Engineer: What must a binder do on a surface where exposed aromatic rings sit among both acidic and basic side chains? Grease alone would leave charges unanswered, and charge alone would waste the rings. The target is a pentapeptide repeat-containing protein from an Alphaproteobacteria bacterium, possibly one domain of it.
Target sequence: MGRHARARKIPSMSVSKRFRTPHDSGRQVAILCKETGATLFMAELPKEADTEPPARRMGIALELALRAEADLSGADLRGVIAQDLQSFEGKLAGADFTGADLSNLECIGCDVRQTRFAGASLAKADFRGCDLRGADLTGADIRHAQFQFCNARGALFVNPLADQTYFWTTKLYDATFSGVEPGKIIFEDCNYSEPDAGED
The binder is a nanobody, numbered sequentially along the chain shown.
Starting binder: EVQLVESGGGLVQAGGSLGLSCSASGLTFDKYDFGWYRQAPGKQREFVARIFERSFAMYADTVKGRFTISRDNAKNTVYLQMNSLKPEDTAVYYCSSSRPYLGTYWGQGTLVTVSS

Predicted structure:
């Protein structure tokens, strides 16, 4: 048993813990910049969230932040549970959604450049008109996800779980596709020609 | 059956303006994205503009700042306002609507001619 995932972590030093409001009812949740620890948004959660686990409470905070049109560039959102999230023109460049549950995400006109979706669930996610340049979807679940009118130049689609994944009118220059079985990803009118799905 | 019908094409002098309309039927209009494409003689069809179901809009670089796409969900109509027209804007303009798995619906097109 060589390496251990506990490492992870700075698990005892979770950034969230450093910036949560101390000793309150626990209804305030801060969304922090991963690199600086600065508070990007302070959410006041509804009473109904008192019984939710921390990852879901962060998901509620994220929903509130997006509704408030907060700039979440660089946000630390690892492991967040935010199914059915809606983001319209969201500012998420460089945010870290590693291991997040973003199933059924609807993302329209969002800035998600350099955003990390590594190992995230994006099942049935719908990206329309988004800037995905340099986004990292390594190991992401993109089954039934759709990318329409997106700029995905330089994005990483390495070893995704793909099935009925759809790219339409999307810029794919310098994007990497590997570890995908043939026929699992559909490409139509994409600017870079090849759908190299499963061929590397 | 889905039908897209363009109107408003015609002859206009360079520097002028022209508004196109696209009436849509046979679909739940406010749940669809709509676009405009154009095809000049001897050229491939090219993207002009697209409006998403929540009115976020995207434009080709060649028309940005001159063209405006909009929608009126009450009238099931998409518009393309074209200002500062140039002779290279001469083309047949097509309204489109698409959804994954349903393919793309196209109108029959309306001709716009911009004279020098």
């Amino acid at each position: 048993m060589g390496r251990h995932a506990r490492a992870r972590k700075i698990p005892s030093m979770s950034v969230s813990k450093r910036f949560r409001t101390p000793h309150d009812s626990g209804r305030q949740v801060a969304i922090l910049c991963k690199e600086t620890g600065a508070t990007l948004f302070m959410a006041e959660l509804p009473k109904e969230a008192d019984t939710e686990p921390p990852a879901r409470r962060m998901g509620i905070a994220l929903e509130l932040a997006l509704r408030a049109e907060a700039d979440l560039s660089g946000a630390d959102l690892r492991g967040v549970i935010a199914q059915d999230l809606q983001s319209f023109e969201g500012k998420l460049a460089g945010a870290d959604f590693t291991g997040a549950d973003l199933s059924n995400l609807e993302c329209i006109g969002c800035d998600v450049r350099q955003t990390r979706f590594a190992g995230a669930s994006l099942a049935k996610a719908d990206f329309r008109g988004c800037d995905l340049r340099g986004a990292d979807l390594t190991g992401a679940d993109i089954r039934h996800a759709q990318f329409q009118f997106c700029n995905a130049r330089g994005a990483l689609f390495v070893n995704p779980l793909a099935d009925q994944t759809y790219f339409w009118t999307t810029k794919l220059y310098d994007a990497t596709f590997s570890g995908v079985e043939p026929g699992k990803i559909i490409f139509e009118d994409c600017n870079y020609s090849e759908p190299d799905a499963g061929e590397d | 059956e889905v039908q897209l019908v363009e109107s408003g094409g015609g002859l206009v002098q360079a520097g002028g303006s022209l508004g196109l309309s696209c009436s849509a039927s046979g679909l739940t209009f406010d749940k669809y994205d709509f676009g405009w494409y154009r095809q000049a003689p001897g050229k491939q069809r090219e993207f002009v503009a697209r409006i998403f179901e929540r009115s976020f809009a995207m434009y080709a670089d060649t028309v940005k700042g001159r063209f405006t796409i909009s929608r009126d969900n009450a009238k099931n109509t998409v518009y393309l306002q074209m200002n500062s027209l140039k002779p290279e804007d001469t083309a047949v303009y097509y309204c489109s609507s698409s959804r994954p798995y349903l393919g793309t619906y196209w109108g029959q097109g309306t001709l716009v001619t911009v004279s020098s």

Analyst: Both the structures and the verdicts here are computed: each mutant is judged from a predicted complex and how good its interface looks, not from a measurement. In the starting model, binder F52 packs on target I108, R128, G129 and F149, while binder R50 covers target F149 and W168. Binder D33 and E53 both pair with target R128, though E53 also sits near target E106, a like charge. Binder M58 touches target G129, and the CDR3 loop reaches target Q146, Q148, Q164, Y166 and W168.

Engineer: Take E53→V and M58→Q in CDR2 with L102→Y in CDR3. Is complex formation with the target favoured or disfavoured by this triple mutant?

Analyst: Disfavoured, by prediction, so the parent sequence stays. E53 gives up its salt bridge with target R128 along with its awkward closeness to E106, and M58 had packed on target G129. L102 had no steady contact to lose. The mutant's pose is too uncertain to show new contacts, and the three effects can't be separated.

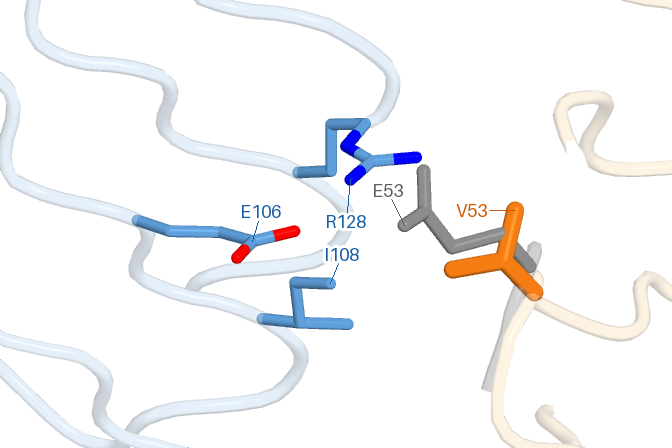
Close-up of E53→V, with the old side chain in gray, the new one in orange and target residues E106, I108 and R128 in blue. Here and below, any dashes link polar atoms that lie close in one sampled model; some don't hold up in repeat predictions, and the text doesn't count them.

Engineer: Thinking about R50→K in CDR2. Worth it?

Analyst: Probably not; binding is predicted to fall sharply, and the parent sequence is kept. R50 lies against target F149 and W168. Lysine keeps the positive charge but lacks arginine's flat, broad end group, which probably suits aromatic rings better. No replacement contacts can be read with confidence.

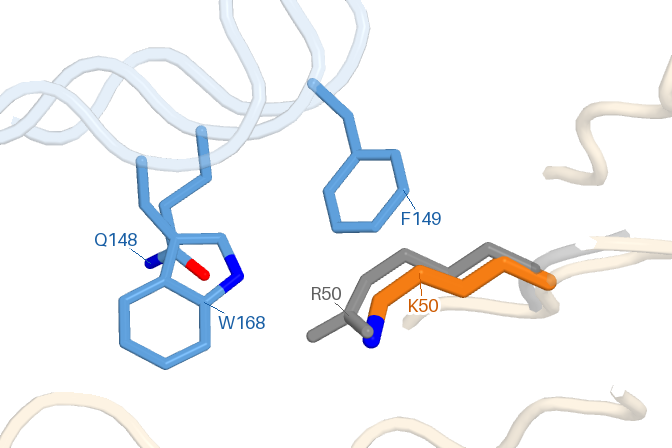
Close-up of R50→K, with target residues Q148, F149 and W168.

Engineer: Does Y101→I in CDR3 weaken or strengthen the grip of this binder on the target?

Analyst: Neither; the predicted grip is essentially unchanged, and the parent sequence stays. The Y101 side chain hydrogen-bonds to the backbone of target Q164, whereas I101 packs on target Y166 instead. Elsewhere, binder R50 loses its packing on target W168. A greasy contact may roughly offset the lost polar one.

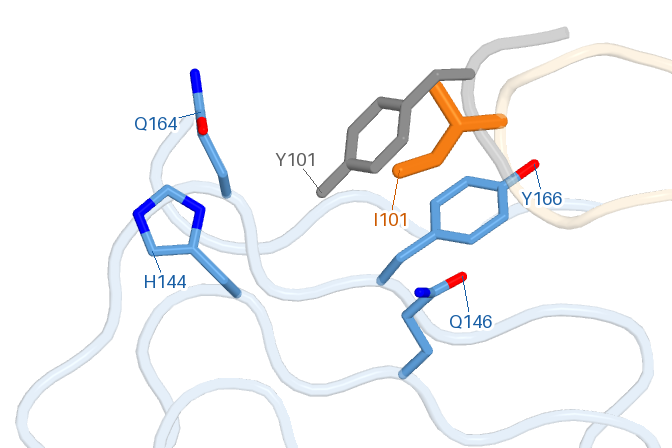
Close-up of Y101→I, with target residues H144, Q146, Q164 and Y166.

Engineer: Any binding penalty from F52→D, E53→Q and Y101→S together?

Analyst: Yes, a large one is predicted, so the parent sequence is unchanged. F52 had packed on target I108, R128, G129 and F149, E53 had paired with R128, and Y101 had bonded to the Q164 backbone. Swapping a large ring for a small acid probably hurts, but this mutant can't assign the blame, and its new contacts are unclear.

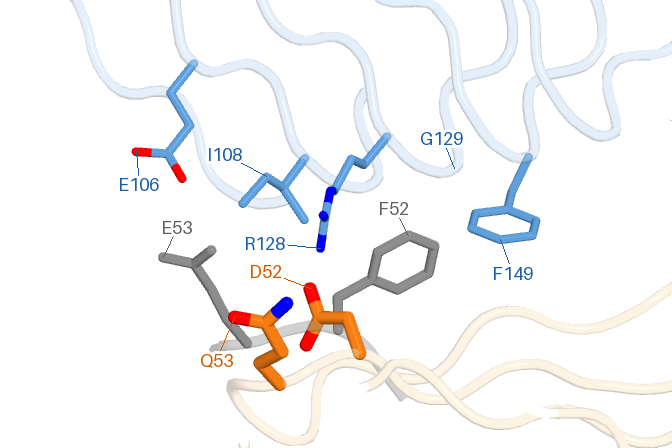
Close-up of F52→D and E53→Q, with target residues E106, I108, R128, G129 and F149.

Engineer: Back to CDR3 with one substitution, Y101→R. Is complex formation favoured or disfavoured?

Analyst: Favoured, by prediction, and R101 joins the parent sequence. The contacts don't explain why: Y101's hydrogen bond to the Q164 backbone goes, and R101 makes only faint contact with target H144, Q164 and Y166.

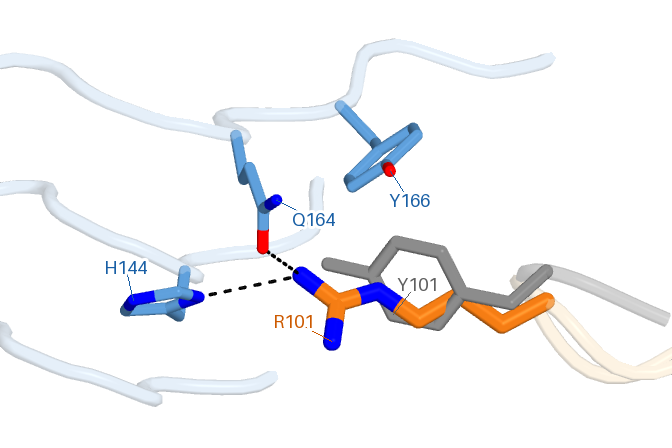
Close-up of Y101→R, with target residues H144, Q164 and Y166.

Engineer: On that new parent, F52→E in CDR2. Worth it?

Analyst: Probably not; a large drop in binding is predicted, and the parent sequence stays. F52 packs across target I108, R128, G129 and F149. Glutamate could in principle attract R128, but it has no ring to cover the greasy neighbours, which is the likelier problem. The model gives no dependable view of where E52 ends up.

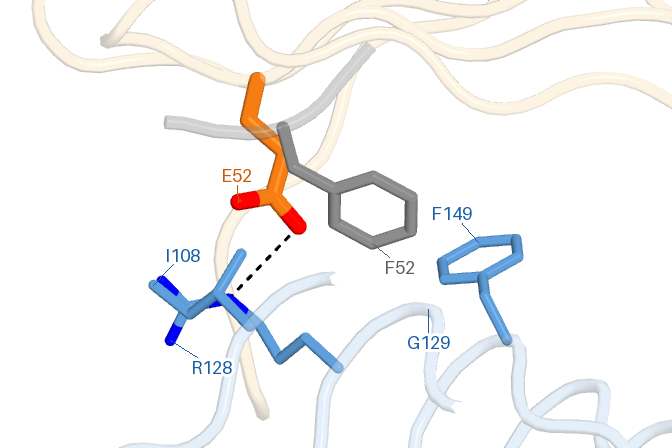
Close-up of F52→E, with target residues I108, R128, G129 and F149.

Engineer: Does E53→W, also in CDR2, weaken or strengthen the grip?

Analyst: It is predicted to weaken it, so E53 remains in the parent sequence. E53 packs on target I108 and pairs with R128, despite the nearby E106. W53 packs on E106 and I108 but has no contact with R128. Losing that charge pairing is a plausible cost that the larger ring doesn't repay.

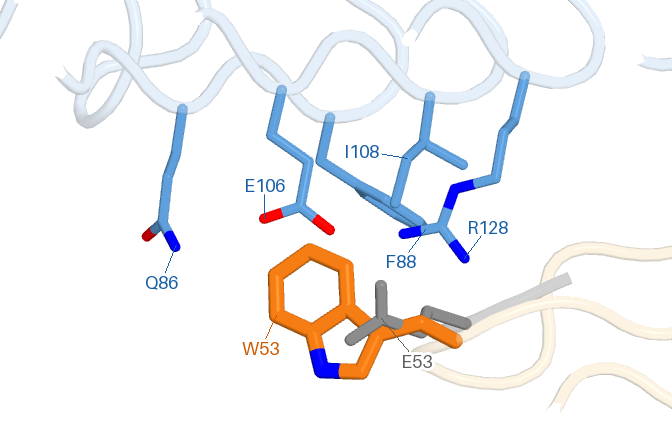
Close-up of E53→W, with target residues Q86, F88, E106, I108 and R128.

Engineer: Any binding penalty from M58→N, towards the end of CDR2?

Analyst: Yes, a large predicted penalty; the parent sequence keeps M58. That methionine packs on target G129 and F149. Asparagine is shorter and polar, so it is probably a poor partner for the phenylalanine. Its own contacts can't be placed reliably.

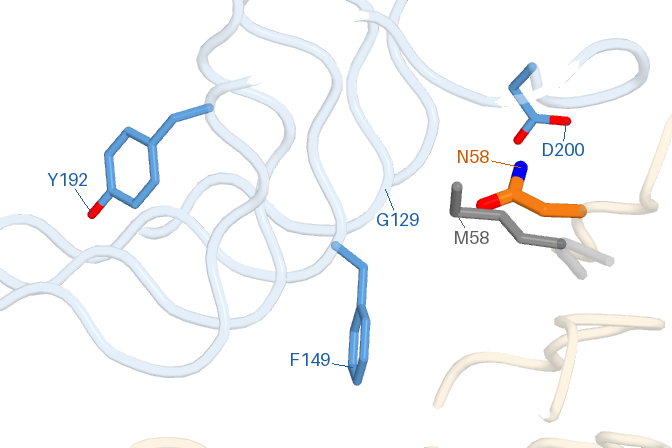
Close-up of M58→N, with target residues G129, F149, Y192 and D200.

Engineer: Position 53 again, now E53→I. Is complex formation favoured or disfavoured?

Analyst: Favoured, by prediction, and I53 enters the parent sequence. The salt bridge with target R128 is lost, but so is the like charge beside E106, and I53 packs on both I108 and R128. Relief from that repulsion, with greasy contact retained, may outweigh the lost pairing. The earlier E53→V mutant carried two other substitutions and a different residue 101, so it doesn't settle how valine would do here.

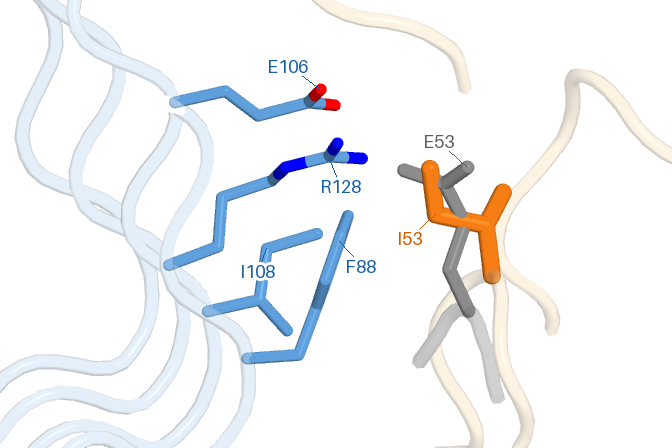
Close-up of E53→I, with target residues F88, E106, I108 and R128.

Engineer: Now R50→D and F52→L in CDR2, plus R101→G in CDR3. Worth it?

Analyst: Probably not; binding is predicted to fall a long way, and the parent sequence stands. R50 covers target F149 and W168, F52 packs on I108, R128, G129 and F149, and R101 rests on Q146. The mutant reverses one charge, removes another and gives up a ring. Any of these could matter, and no trustworthy new contacts emerge to tell them apart.

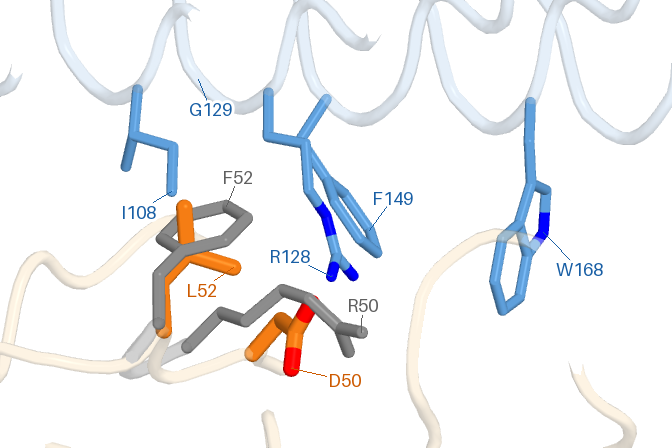
Close-up of R50→D and F52→L, with target residues I108, R128, G129, F149 and W168.

Engineer: Does R99→K in CDR3 weaken or strengthen the grip?

Analyst: Neither, by prediction, so the parent sequence is unchanged. Neither R99 nor K99 holds a steady contact with the target, and the positive charge is kept, which fits a neutral result. Binder I53 does lose its packing on target R128, with no clear effect overall.

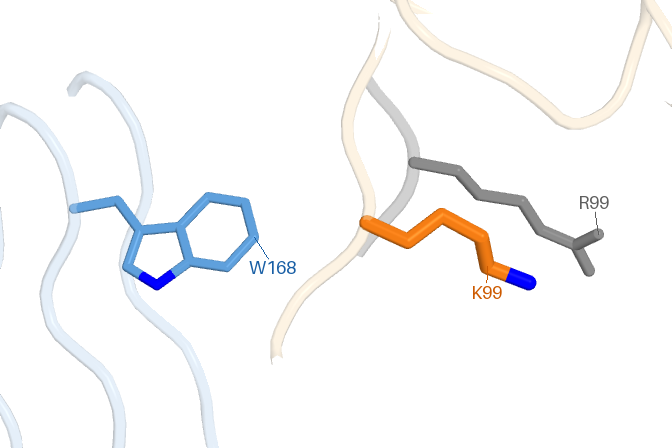
Close-up of R99→K, with target residue W168.

Engineer: Any binding penalty from M58→V?

Analyst: None, and no bonus either, by prediction; the parent sequence keeps M58. V58 only grazes target G129 and F149, where M58 packed on G129. Around it, binder Y37 gains a hydrogen bond to target T169, F47 packs on T169, and D61 forms a salt bridge with K171, while I53 loses R128. These gains and losses may roughly cancel.

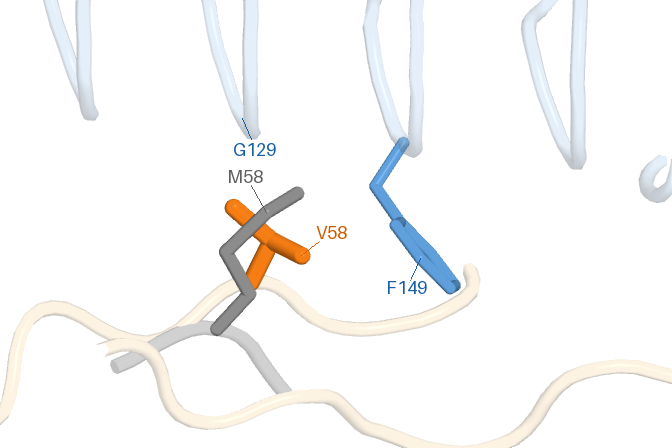
Close-up of M58→V, with target residues G129 and F149.

Engineer: Try M58→V again, alongside S98→R and G103→P in CDR3. Is complex formation favoured or disfavoured?

Analyst: Favoured, by prediction, and all three substitutions are carried into the parent sequence. S98 only packed on target W168. R98 keeps that contact and adds a hydrogen bond to Y166 and a salt bridge with E188, a sensible match of opposite charges. V58 packs on F149, and binder D61 pairs with target K171. P103, like G103, has no steady contact. V58 alone brought no gain, so R98 is an attractive explanation, but neither it nor P103 was tested separately.

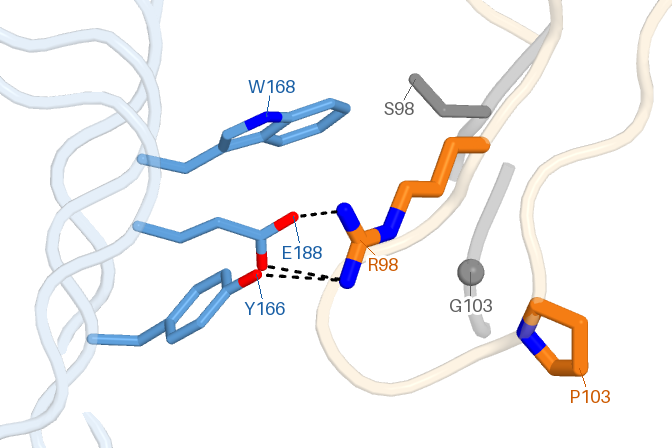
Close-up of S98→R and G103→P, with target residues Y166, W168 and E188.

Engineer: With those three in place, R54→L in CDR2. Worth it?

Analyst: Probably not; binding is predicted to fall, and R54 stays in the parent sequence. Both R54 and L54 pack on target F88, so the contacts don't explain the drop. The lost positive charge might contribute, though no partner for it is seen.

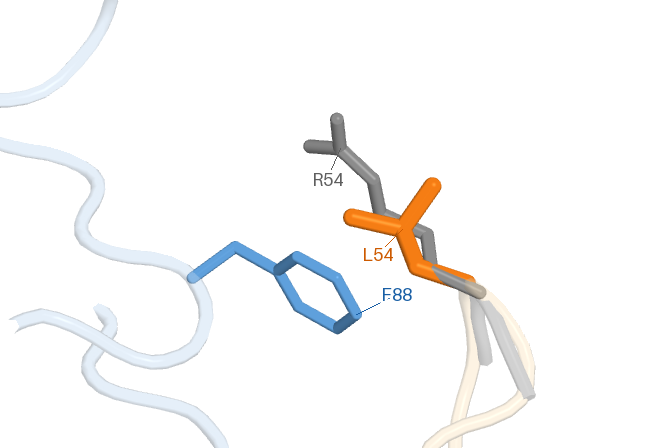
Close-up of R54→L, with target residue F88.

Engineer: Does R54→L with P100→N and R101→P in CDR3 weaken or strengthen the grip?

Analyst: It is predicted to weaken it, and the parent sequence holds. L54 again packs on target F88. N100 adds a hydrogen bond to Q146 and packs on Q146 and Y166, where P100 packed on Q146 alone. P101 loses R101's slight touch on Q164. R54→L is unfavourable by itself, so the extra polar contact evidently doesn't rescue the mutant, but the two CDR3 effects remain unseparated.

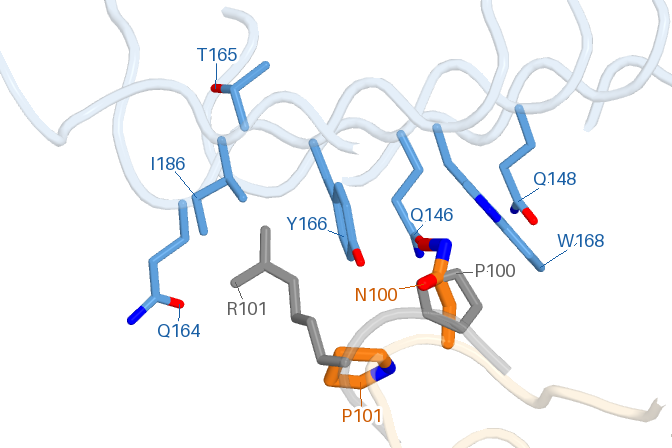
Close-up of P100→N and R101→P, with target residues Q146, Q148, Q164, T165, Y166, W168 and I186.

Engineer: Any binding penalty from F52→Y, F56→M and V58→F, all in CDR2?

Analyst: Yes, a large predicted penalty; the parent sequence is retained. F52 packs on target I108, R128, G129 and F149, F56 on E89, G109 and G129, and V58 on F149. All three replacements still have sizeable, largely greasy side chains, so a poor fit in this crowded patch is possible. The uncertain pose can't show which one is responsible.

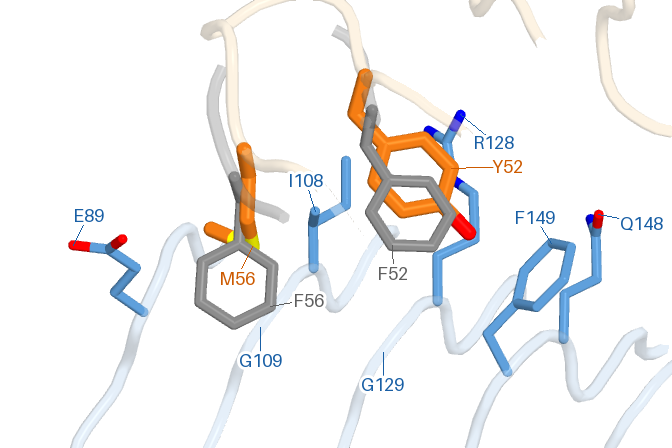
Close-up of F52→Y and F56→M, with target residues E89, I108, G109, R128, G129, Q148 and F149.

Engineer: Which sequence is best overall, then?

Analyst: The one carrying E53→I, M58→V, S98→R, Y101→R and G103→P. It is predicted to bind far better than the start, with moderate confidence in its interface.
Final binder: EVQLVESGGGLVQAGGSLGLSCSASGLTFDKYDFGWYRQAPGKQREFVARIFIRSFAVYADTVKGRFTISRDNAKNTVYLQMNSLKPEDTAVYYCSSRRPRLPTYWGQGTLVTVSS

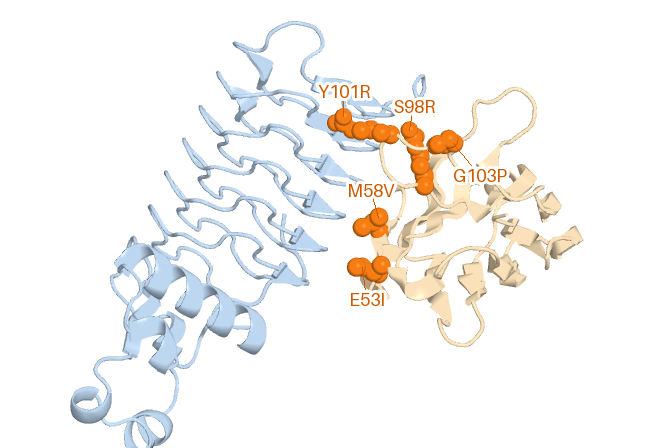
The whole final complex, with the target in pale blue, the binder in pale orange and the side chains that differ from the start as orange spheres.

Engineer: What does this target want from a binder?

Analyst: The predictions favor an aromatic, greasy core edged with well-placed charge. At 52, phenylalanine is the residue to keep: glutamate alone is strongly unfavourable, and the mutants containing aspartate, leucine or tyrosine also do badly, though in company. At 50, keep arginine over target F149 and W168; even lysine is a poor substitute.

At 53, near target E106 and I108, isoleucine is favored over glutamate and tryptophan, while valine remains unsettled. At 58, a modest greasy residue suits target F149: methionine and valine look equal alone, and asparagine is to be avoided. Arginine at 54 is preferred to leucine, for reasons the contacts don't reveal.

In CDR3, arginine at 101 is favored over tyrosine, again without a clear contact to explain it. Arginine at 98 is promising because it can answer target E188 while lying on W168, but its benefit is not isolated. Binder D33 and D61, facing target R128 and K171, are worth preserving as charge partners, though neither was varied. The main things to avoid are acids or small polar groups where the binder must cover target rings, and giving up arginines that already lie against them.